The target, a reverse transcriptase domain-containing protein from Actinomycetes: MSPVNTDELELALMLARQRVLKIQTKLHRWARDDLDRRFDDLFNLVADPAFMLVAWDRVSGNKGAATAGVDRRTASSITAGQGIEAFLDELRSQVRDRSFRPLPVRERMIPKTGGALRRLGIPTVTDRVVQASLKLVLEPIFEADFLPCSYGFRPKREPPRV

The starting design, an 81-residue minibinder: MKIYRFKIVAVYRRRDEDDGTTVYEPRFYELEFDEDDGNLTLQRVPLDEDIDLDEVLDAFEDDDDDDPLKMVVITYEEVEE

Predicted starting complex, target first:
Amino acid sequence: MSPVNTDELELALMLARQRVLKIQTKLHRWARDDLDRRFDDLFNLVADPAFMLVAWDRVSGNKGAATAGVDRRTASSITAGQGIEAFLDELRSQVRDRSFRPLPVRERMIPKTGGALRRLGIPTVTDRVVQASLKLVLEPIFEADFLPCSYGFRPKREPPRV
Amino acid sequence: MKIYRFKIVAVYRRRDEDDGTTVYEPRFYELEFDEDDGNLTLQRVPLDEDIDLDEVLDAFEDDDDDDPLKMVVITYEEVEE
Repeated sequence: MSPVNTDELELALMLARQRVLKIQTKLHRWARDDLDRRFDDLFNLVADPAFMLVAWDRVSGNKGAATAGVDRRTASSITAGQGIEAFLDELRSQVRDRSFRPLPVRERMIPKTGGALRRLGIPTVTDRVVQASLKLVLEPIFEADFLPCSYGFRPKREPPRV
Repeated sequence: MKIYRFKIVAVYRRRDEDDGTTVYEPRFYELEFDEDDGNLTLQRVPLDEDIDLDEVLDAFEDDDDDDPLKMVVITYEEVEE
């Protein structure tokens, strides 16, 4: 069912954030302890209910949340119609049985020659939630590689490095 | 059996405290998805000098998200076994 009202949603989100942080902390530690560590079985985390709920919160809070993709749904219309819990349960099921292709490079991420144009149209809220969940899983691993003393490059309309 | 292999750039955007310029710190990864068993594997890889970082910077400008950490898929391929 979709039991979430404002207070229940905030509690569920707080608990989800705690679980996500706990798992992210372990991933971060493993990445820092072994910079060459190979991380297996990450797909189950992408489909984890807590990761999906936190991902939903990120997508629904972005500017683009009010703009529908080709399926004509916004974060607001999903909330008012299907409901957040039912939407995320259906999405998780689709991801787990691969009927949704869980990676961000399905039709939306097909690169064009030489361009950074991922898609000219607005991706669906569904696609954004999956991408956000994947990013949540990978962020702590990425962050382990970004130690504070690095300078990087400074491309103020300058060519990137050579 | 299908394995999808992606080259990914994770880029952290920060501001230099001394001169206020924007600094981008890229890291390169290979993400592998085995469609048959659902195994998703991530490993850091050496710098790819052929990557056009201007496309990465465009991702920051095209995204209304102010998150300082962006993930950009550069290429992907299907590997058959």

The site is largely helical. Binder strand 3 runs alongside the target's Arg38 to Phe43, while the other strands cover target Leu103, Val105, Phe142 and Phe146. Charged target residues, including Lys135 and Asp145, border these hydrophobic patches. Every structure and binding outcome here is computed, and none is measured. Mutations are always in the binder, and the residues they touch are the target's.

## Step 1

The mutations are tyrosine 4 to leucine, tyrosine 12 to arginine, glutamate 55 to phenylalanine and leucine 69 to isoleucine. Tyr4 lies against Arg101, Tyr12 against Phe146, and Leu69 against Glu139, Phe142 and Phe146. Glu55, in the helix, has no stable partner.

Predicted binding rises, and all four are kept. Leu4 and Arg12 retain the old contacts, and Ile69 touches Glu143 and Phe146. Phe55 reaches Met109, Pro111 and Leu117, and this added hydrophobic burial may help, though no mutation is tested alone.

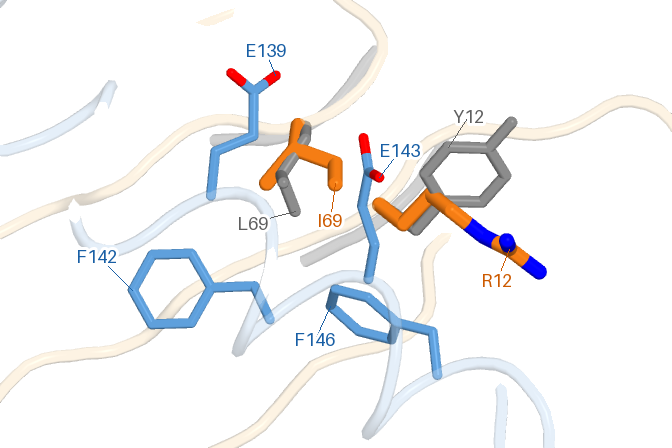
Leucine 69 to isoleucine and tyrosine 12 to arginine near target Phe142 and Phe146, with old side chains gray, new ones orange and target residues blue. Here and below, any dashes link polar atoms that lie close in one sampled model; the text goes by what most predictions agree on, which may be fewer bonds.

## Step 2

This step changes leucine 40 to arginine, leucine 42 to phenylalanine, aspartate 52 to isoleucine and tyrosine 76 to glutamine. Both leucines pair their backbones with target residues 39 to 42, with Leu40 touching Leu42 and Phe43, and binder Leu42 touching Leu138 and Ile141. Asp52 meets Lys112, and Tyr76 meets Arg101 and Val105.

The model says the interface weakens. The binder shifts and both backbone pairings disappear, perhaps because a charge at 40 suits its hydrophobic surroundings poorly. Ile52 loses contact and Gln76 moves to Pro102.

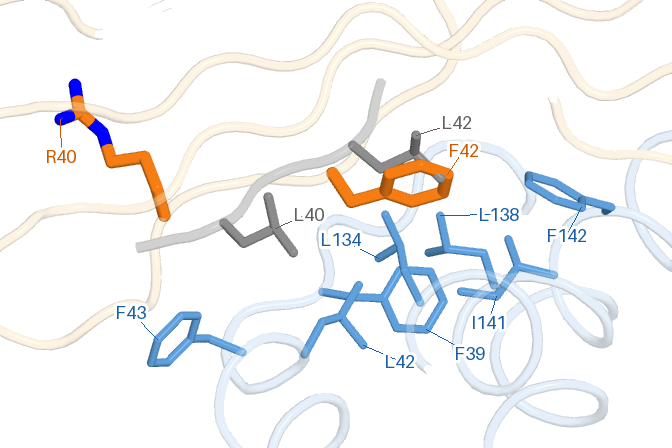
Leucine 42 to phenylalanine and leucine 40 to arginine near target Phe43, Leu138 and Ile141.

## Step 3

Leucine 42 to phenylalanine returns with arginine 27 to isoleucine, aspartate 54 to isoleucine and glutamate 61 to glutamine. Besides Leu42's strand pairing, Arg27 hydrogen-bonds to the Asp145 backbone, Glu61 forms a salt bridge with Arg157, and Asp54 grazes that arginine.

Were the binder to take these on, the predicted result would be a large loss of binding. No reliable placement emerges, so the cause is unclear.

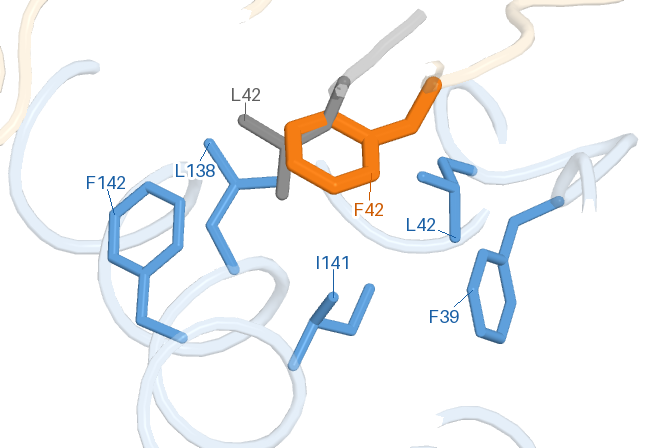
Leucine 42 to phenylalanine beside target Phe39, Leu138 and Ile141.

## Step 4

The mutations are threonine 41 to serine and aspartate 64 to phenylalanine. Thr41 rests on Asp40, and Asp64, in a loop, on Asn62 and Lys63.

This variant outperforms the best design so far in predicted binding, and both mutations carry forward. Ser41 adds a hydrogen bond to Arg38, which also gains a salt bridge from binder Glu32. Phe64 settles against Gly64, Thr67, Ile122 and Arg128. Either the polar bonds or the ring's packing could explain the gain.

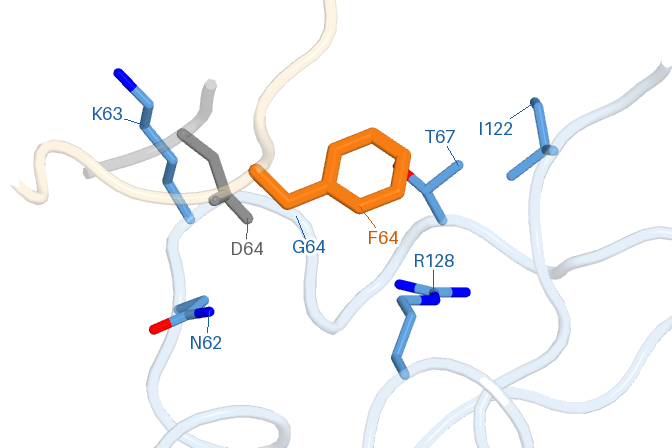
Aspartate 64 to phenylalanine near target Gly64, Thr67, Ile122 and Arg128.

## Step 5

Next come leucine 40 to valine and isoleucine 69 to phenylalanine. Leu40 sits on Leu42 and Phe43, while Ile69 touches Phe146 and hydrogen-bonds through its backbone to Lys135.

With these adopted, the binder is expected to bind much more loosely. Its position is uncertain, but valine may be too short or the ring too bulky.

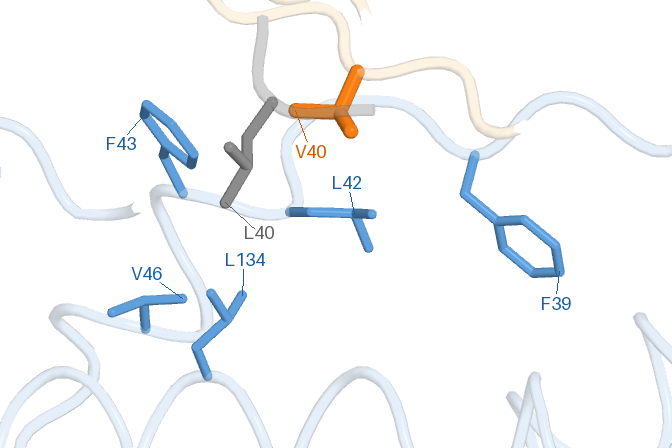
Leucine 40 to valine beside target Leu42 and Phe43.

## Step 6

This step combines leucine 31 to lysine, phenylalanine 64 to tyrosine, aspartate 67 to glutamate and methionine 71 to isoleucine. Leu31 brushes Leu134, Phe64 lies by Ile122, Asp67 pairs with Lys135, and Met71 touches Leu134, Lys135 and Phe142.

Binding drops sharply, per the model, which cannot place the binder confidently. Lys31 may bring an unwelcome charge near the hydrophobic patch.

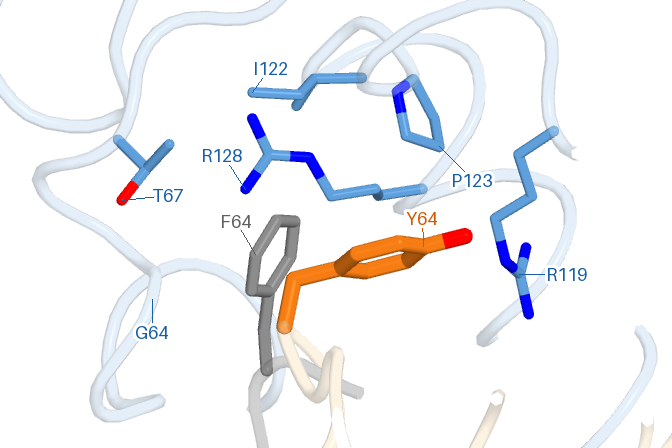
Phenylalanine 64 to tyrosine, overlaid on the earlier pose near target Thr67, Ile122 and Arg128.

## Step 7

The mutations are leucine 4 to tryptophan, aspartate 52 to leucine, isoleucine 69 to tyrosine and methionine 71 to phenylalanine. Positions 4 and 52 currently lack partners, while Ile69 and Met71 cover the Lys135 to Phe146 stretch.

The model says the interface weakens greatly. Trp4 and Leu52 find nothing to touch. Tyr69 hydrogen-bonds to Glu143 but loses Lys135 and Phe146, and Phe71 retains only Lys135. Rigid rings probably fit this surface less well.

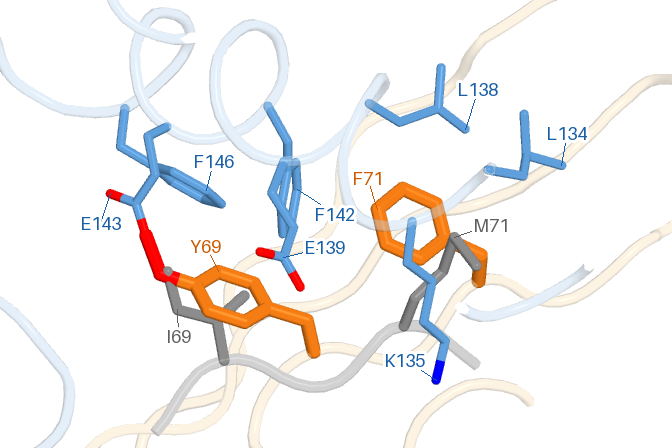
Methionine 71 to phenylalanine and isoleucine 69 to tyrosine near target Lys135, Phe142 and Glu143.

## Step 8

Here the mutations are aspartate 34 to arginine and glutamine 43 to glutamate. Asp34 makes no lasting contact, and Gln43 hydrogen-bonds to Arg38.

Taking them on would bring a large predicted loss, with no dependable pose. The contacts do not explain this, since glutamate could in principle pair with Arg38.

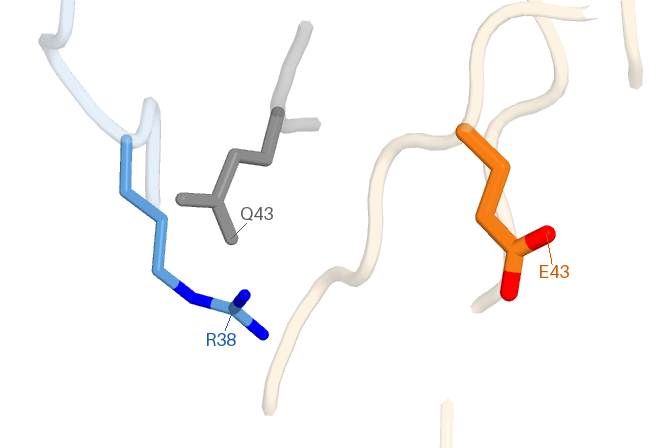
Glutamine 43 to glutamate, overlaid on the earlier pose beside target Arg38.

## Step 9

Isoleucine 69 to tyrosine now comes with tyrosine 76 to phenylalanine. Ile69 touches Lys135 and Phe146, and Tyr76 currently has no stable partner.

This variant falls far below the best design so far in predicted binding. Phe76 stays unengaged, and Tyr69 touches Phe146 but again trades the backbone bond to Lys135 for a bond to Glu143. The repeat suggests that this trade is unfavorable.

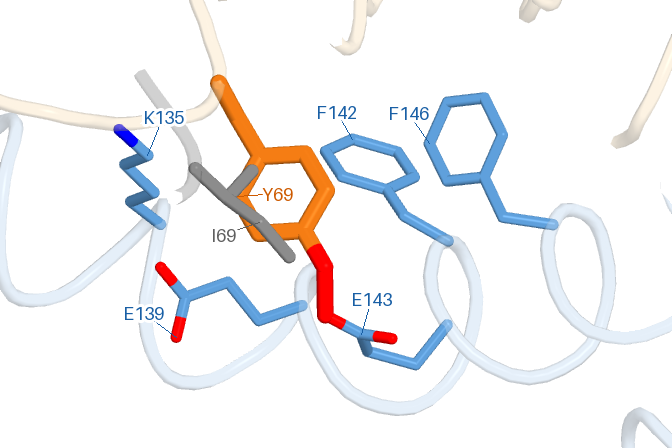
Isoleucine 69 to tyrosine among target Lys135, Glu143 and Phe146.

## Step 10

The mutations are glutamate 35 to tyrosine and leucine 40 to phenylalanine. Glu35 skims Arg98 from a loop, and Leu40 holds its strand pairing beside Phe43.

Once they are adopted, modelled binding is much looser and the binder has no clear position. A ring at 40 may crowd the paired backbones.

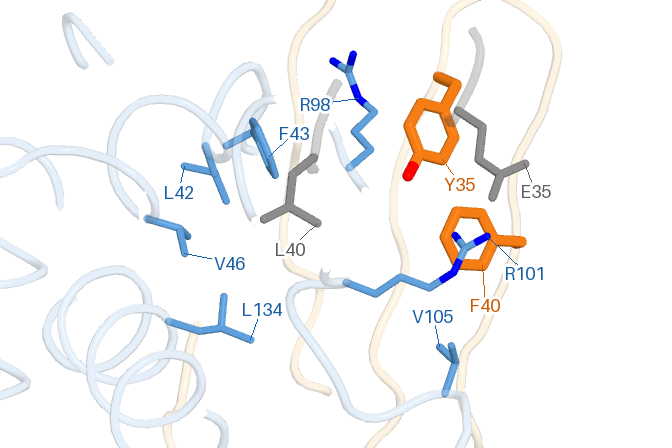
Leucine 40 to phenylalanine and glutamate 35 to tyrosine, overlaid on the earlier pose near target Leu42, Phe43 and Arg98.

## Step 11

This step changes leucine 31 to alanine and glutamate 32 to phenylalanine, both in strand 2. Leu31 lightly touches Leu134, and Glu32 forms the salt bridge with Arg38.

Predicted binding drops steeply. Neither new residue holds a contact, and the binder moves, losing backbone-directed hydrogen bonds from its Arg27 and Arg44. The missing salt bridge is a plausible contributor.

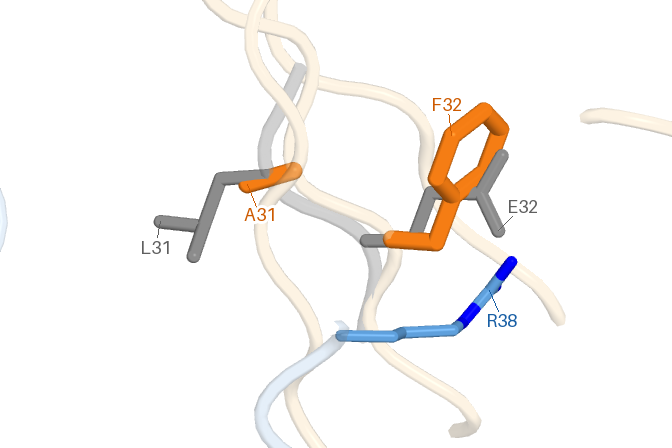
Glutamate 32 to phenylalanine and leucine 31 to alanine near target Arg38, with the old binder overlaid on the new pose.

## Step 12

Aspartate 34 to arginine returns, now with glycine 38 to glutamine. Asp34 has no partner, and Gly38 only just reaches Phe43 and Arg98.

The model says the interface strengthens, and both are kept. Gln38 lies against Phe43 and hydrogen-bonds to the Arg96 backbone, apparently filling space that glycine leaves empty. Binder Tyr76 and Glu78 also engage Arg101. Arg34 touches nothing, and its tolerance here casts suspicion on Glu43 in step 8.

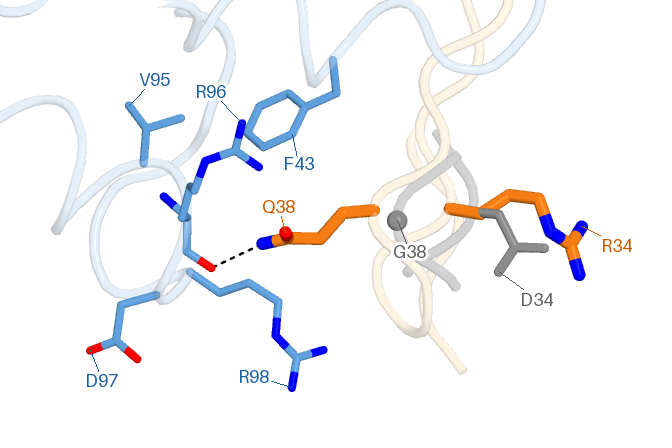
Glycine 38 to glutamine and aspartate 34 to arginine near target Phe43, Arg96 and Arg98.

## Step 13

The mutations are phenylalanine 6 to arginine and lysine 70 to glutamine. Phe6 rests on Leu103, and Lys70 has no regular contact.

The predicted result would be a loss of binding. Neither replacement engages the target, and binder Glu78 loses its salt bridge to Arg101. Arginine is probably a poor substitute for a ring against leucine.

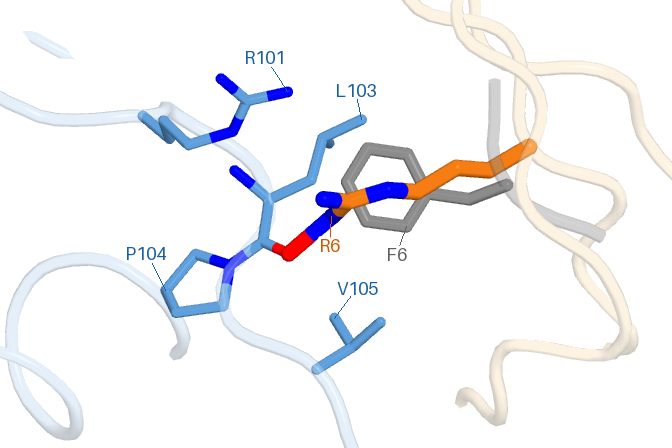
Phenylalanine 6 to arginine near target Arg101, Leu103 and Val105.

## Step 14

Next are glutamine 38 to isoleucine and serine 41 to lysine. Gln38 touches Phe43 and Arg96, and Ser41 touches Arg38 and Asp40.

The variant badly underperforms the best design so far in the model. The binder shifts, leaving Ile38 with glancing contacts and Lys41 with none. Isoleucine's side chain cannot hydrogen-bond to Arg96, and lysine may be repelled by Arg38.

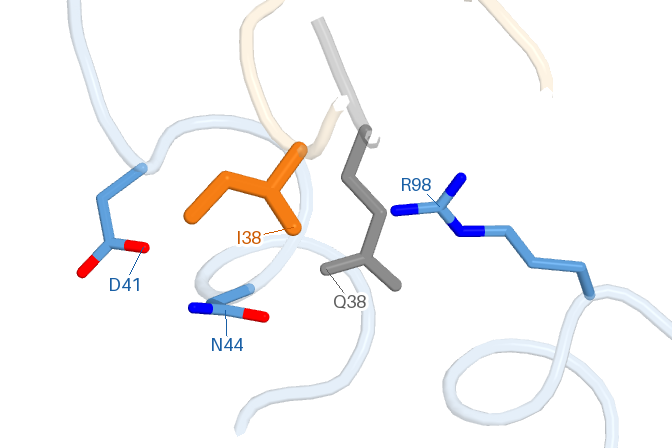
Glutamine 38 to isoleucine near target Asp41 and Arg98, with the old binder overlaid on the new pose.

## Step 15

This step combines phenylalanine 6 to methionine, glutamine 38 to histidine, leucine 40 to phenylalanine and isoleucine 74 to methionine. Phe6 covers Leu103, Gln38 and Leu40 share Phe43, and Ile74 grazes Met109.

With these adopted, the binder is predicted to bind far more loosely, in a shifted pose. His38 and Met74 lack partners, Met6 only brushes Leu134, and Phe40 touches Leu42 without the backbone pairing. Disruption of strand 3 seems a likely cause.

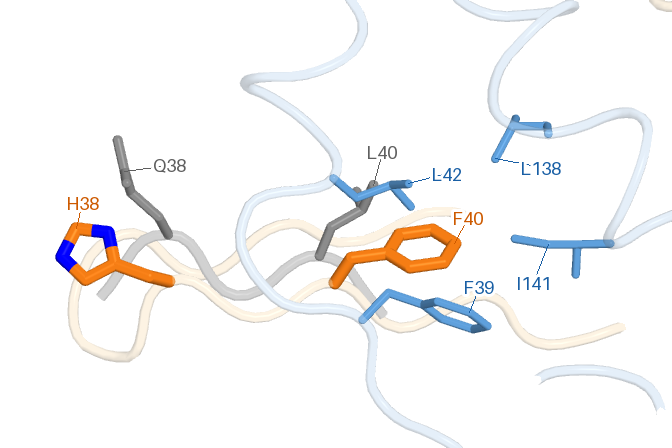
Leucine 40 to phenylalanine and glutamine 38 to histidine near target Phe39 and Leu42, with the old binder overlaid on the new pose.

## Step 16

The mutations are tyrosine 29 to lysine, phenylalanine 33 to tryptophan, leucine 40 to methionine and alanine 59 to leucine. Tyr29 lies on Phe142 and hydrogen-bonds to Asp145, Phe33 and Leu40 flank Phe43, and Ala59 has no partner.

Binding drops heavily, per the model. Lys29 forms a salt bridge with Asp145, Trp33 touches Phe43 and Arg98, and Leu59 stays unengaged. Met40 keeps the side-chain contacts but loses the backbone bonds, suggesting that hydrophobicity alone is insufficient there.

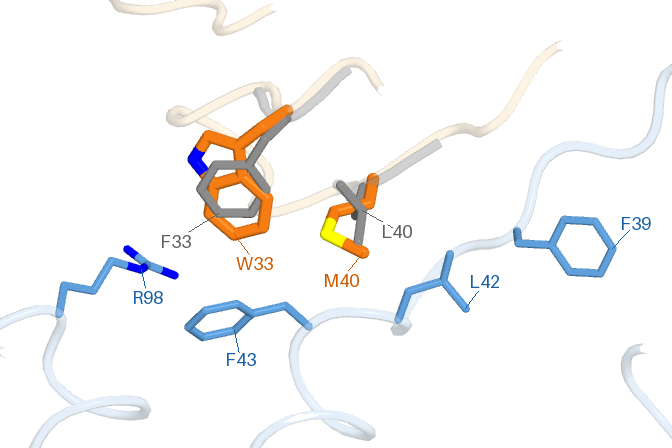
Leucine 40 to methionine and phenylalanine 33 to tryptophan near target Leu42, Phe43 and Arg98, with the old binder overlaid on the new pose.

## Step 17

This step changes tyrosine 29 to glutamate and threonine 75 to aspartate. Tyr29 touches Phe142 and Asp145, while Thr75 has no stable contact.

The model says the interface weakens severely, and it offers no trustworthy pose. Glu29 would remove ring packing and put a negative charge beside Asp145, either of which could hurt.

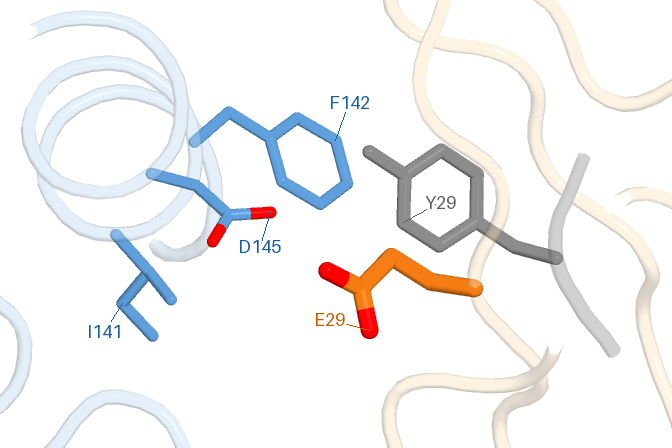
Tyrosine 29 to glutamate beside target Ile141, Phe142 and Asp145.

## What the predictions favor

The best design overall comes from step 12 and carries the mutations of steps 1, 4 and 12. Its predicted binding is far better than the start's, with a confidently modelled interface.

Its sequence: MKILRFKIVAVRRRRDEDDGTTVYEPRFYELEFREDDQNLSLQRVPLDEDIDLDFVLDAFEDDFDDDPIKMVVITYEEVEE

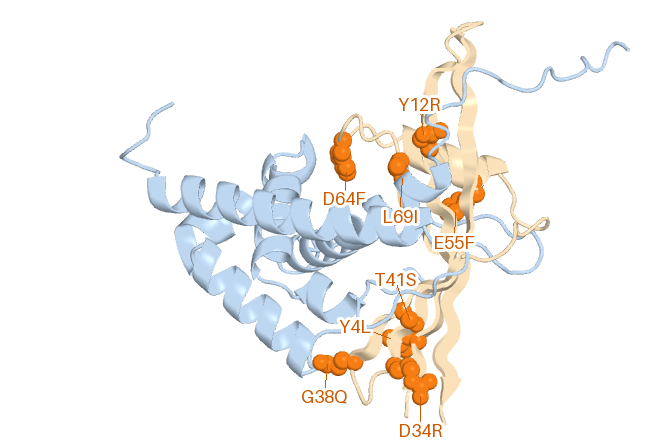
The final complex, with the target pale blue, the binder pale orange and side chains that differ from the start as orange spheres.

The predictions favor an intact backbone pairing between binder strand 3 and target residues 39 to 42, with leucines at binder positions 40 and 42. Around it they favor Gln38 reaching target Phe43 and Arg96, and a small Ser41 and an acidic Glu32 facing target Arg38.

On the target's Leu134 to Phe146 surface, the preferred binder residues are aliphatic Ile69, flexible Met71 and Tyr29, which offers both a ring and a hydroxyl. Binder Asp67 and Arg44 complement target Lys135 and Asp145. Binder Phe6 covers target Leu103, while Phe55 and Phe64 add peripheral packing.

The changes to avoid are replacements for binder Leu40 or Leu42, rings at 69 or 71, and charges at 6, 29 or 41. Each appears only alongside other mutations, so these preferences remain inferences.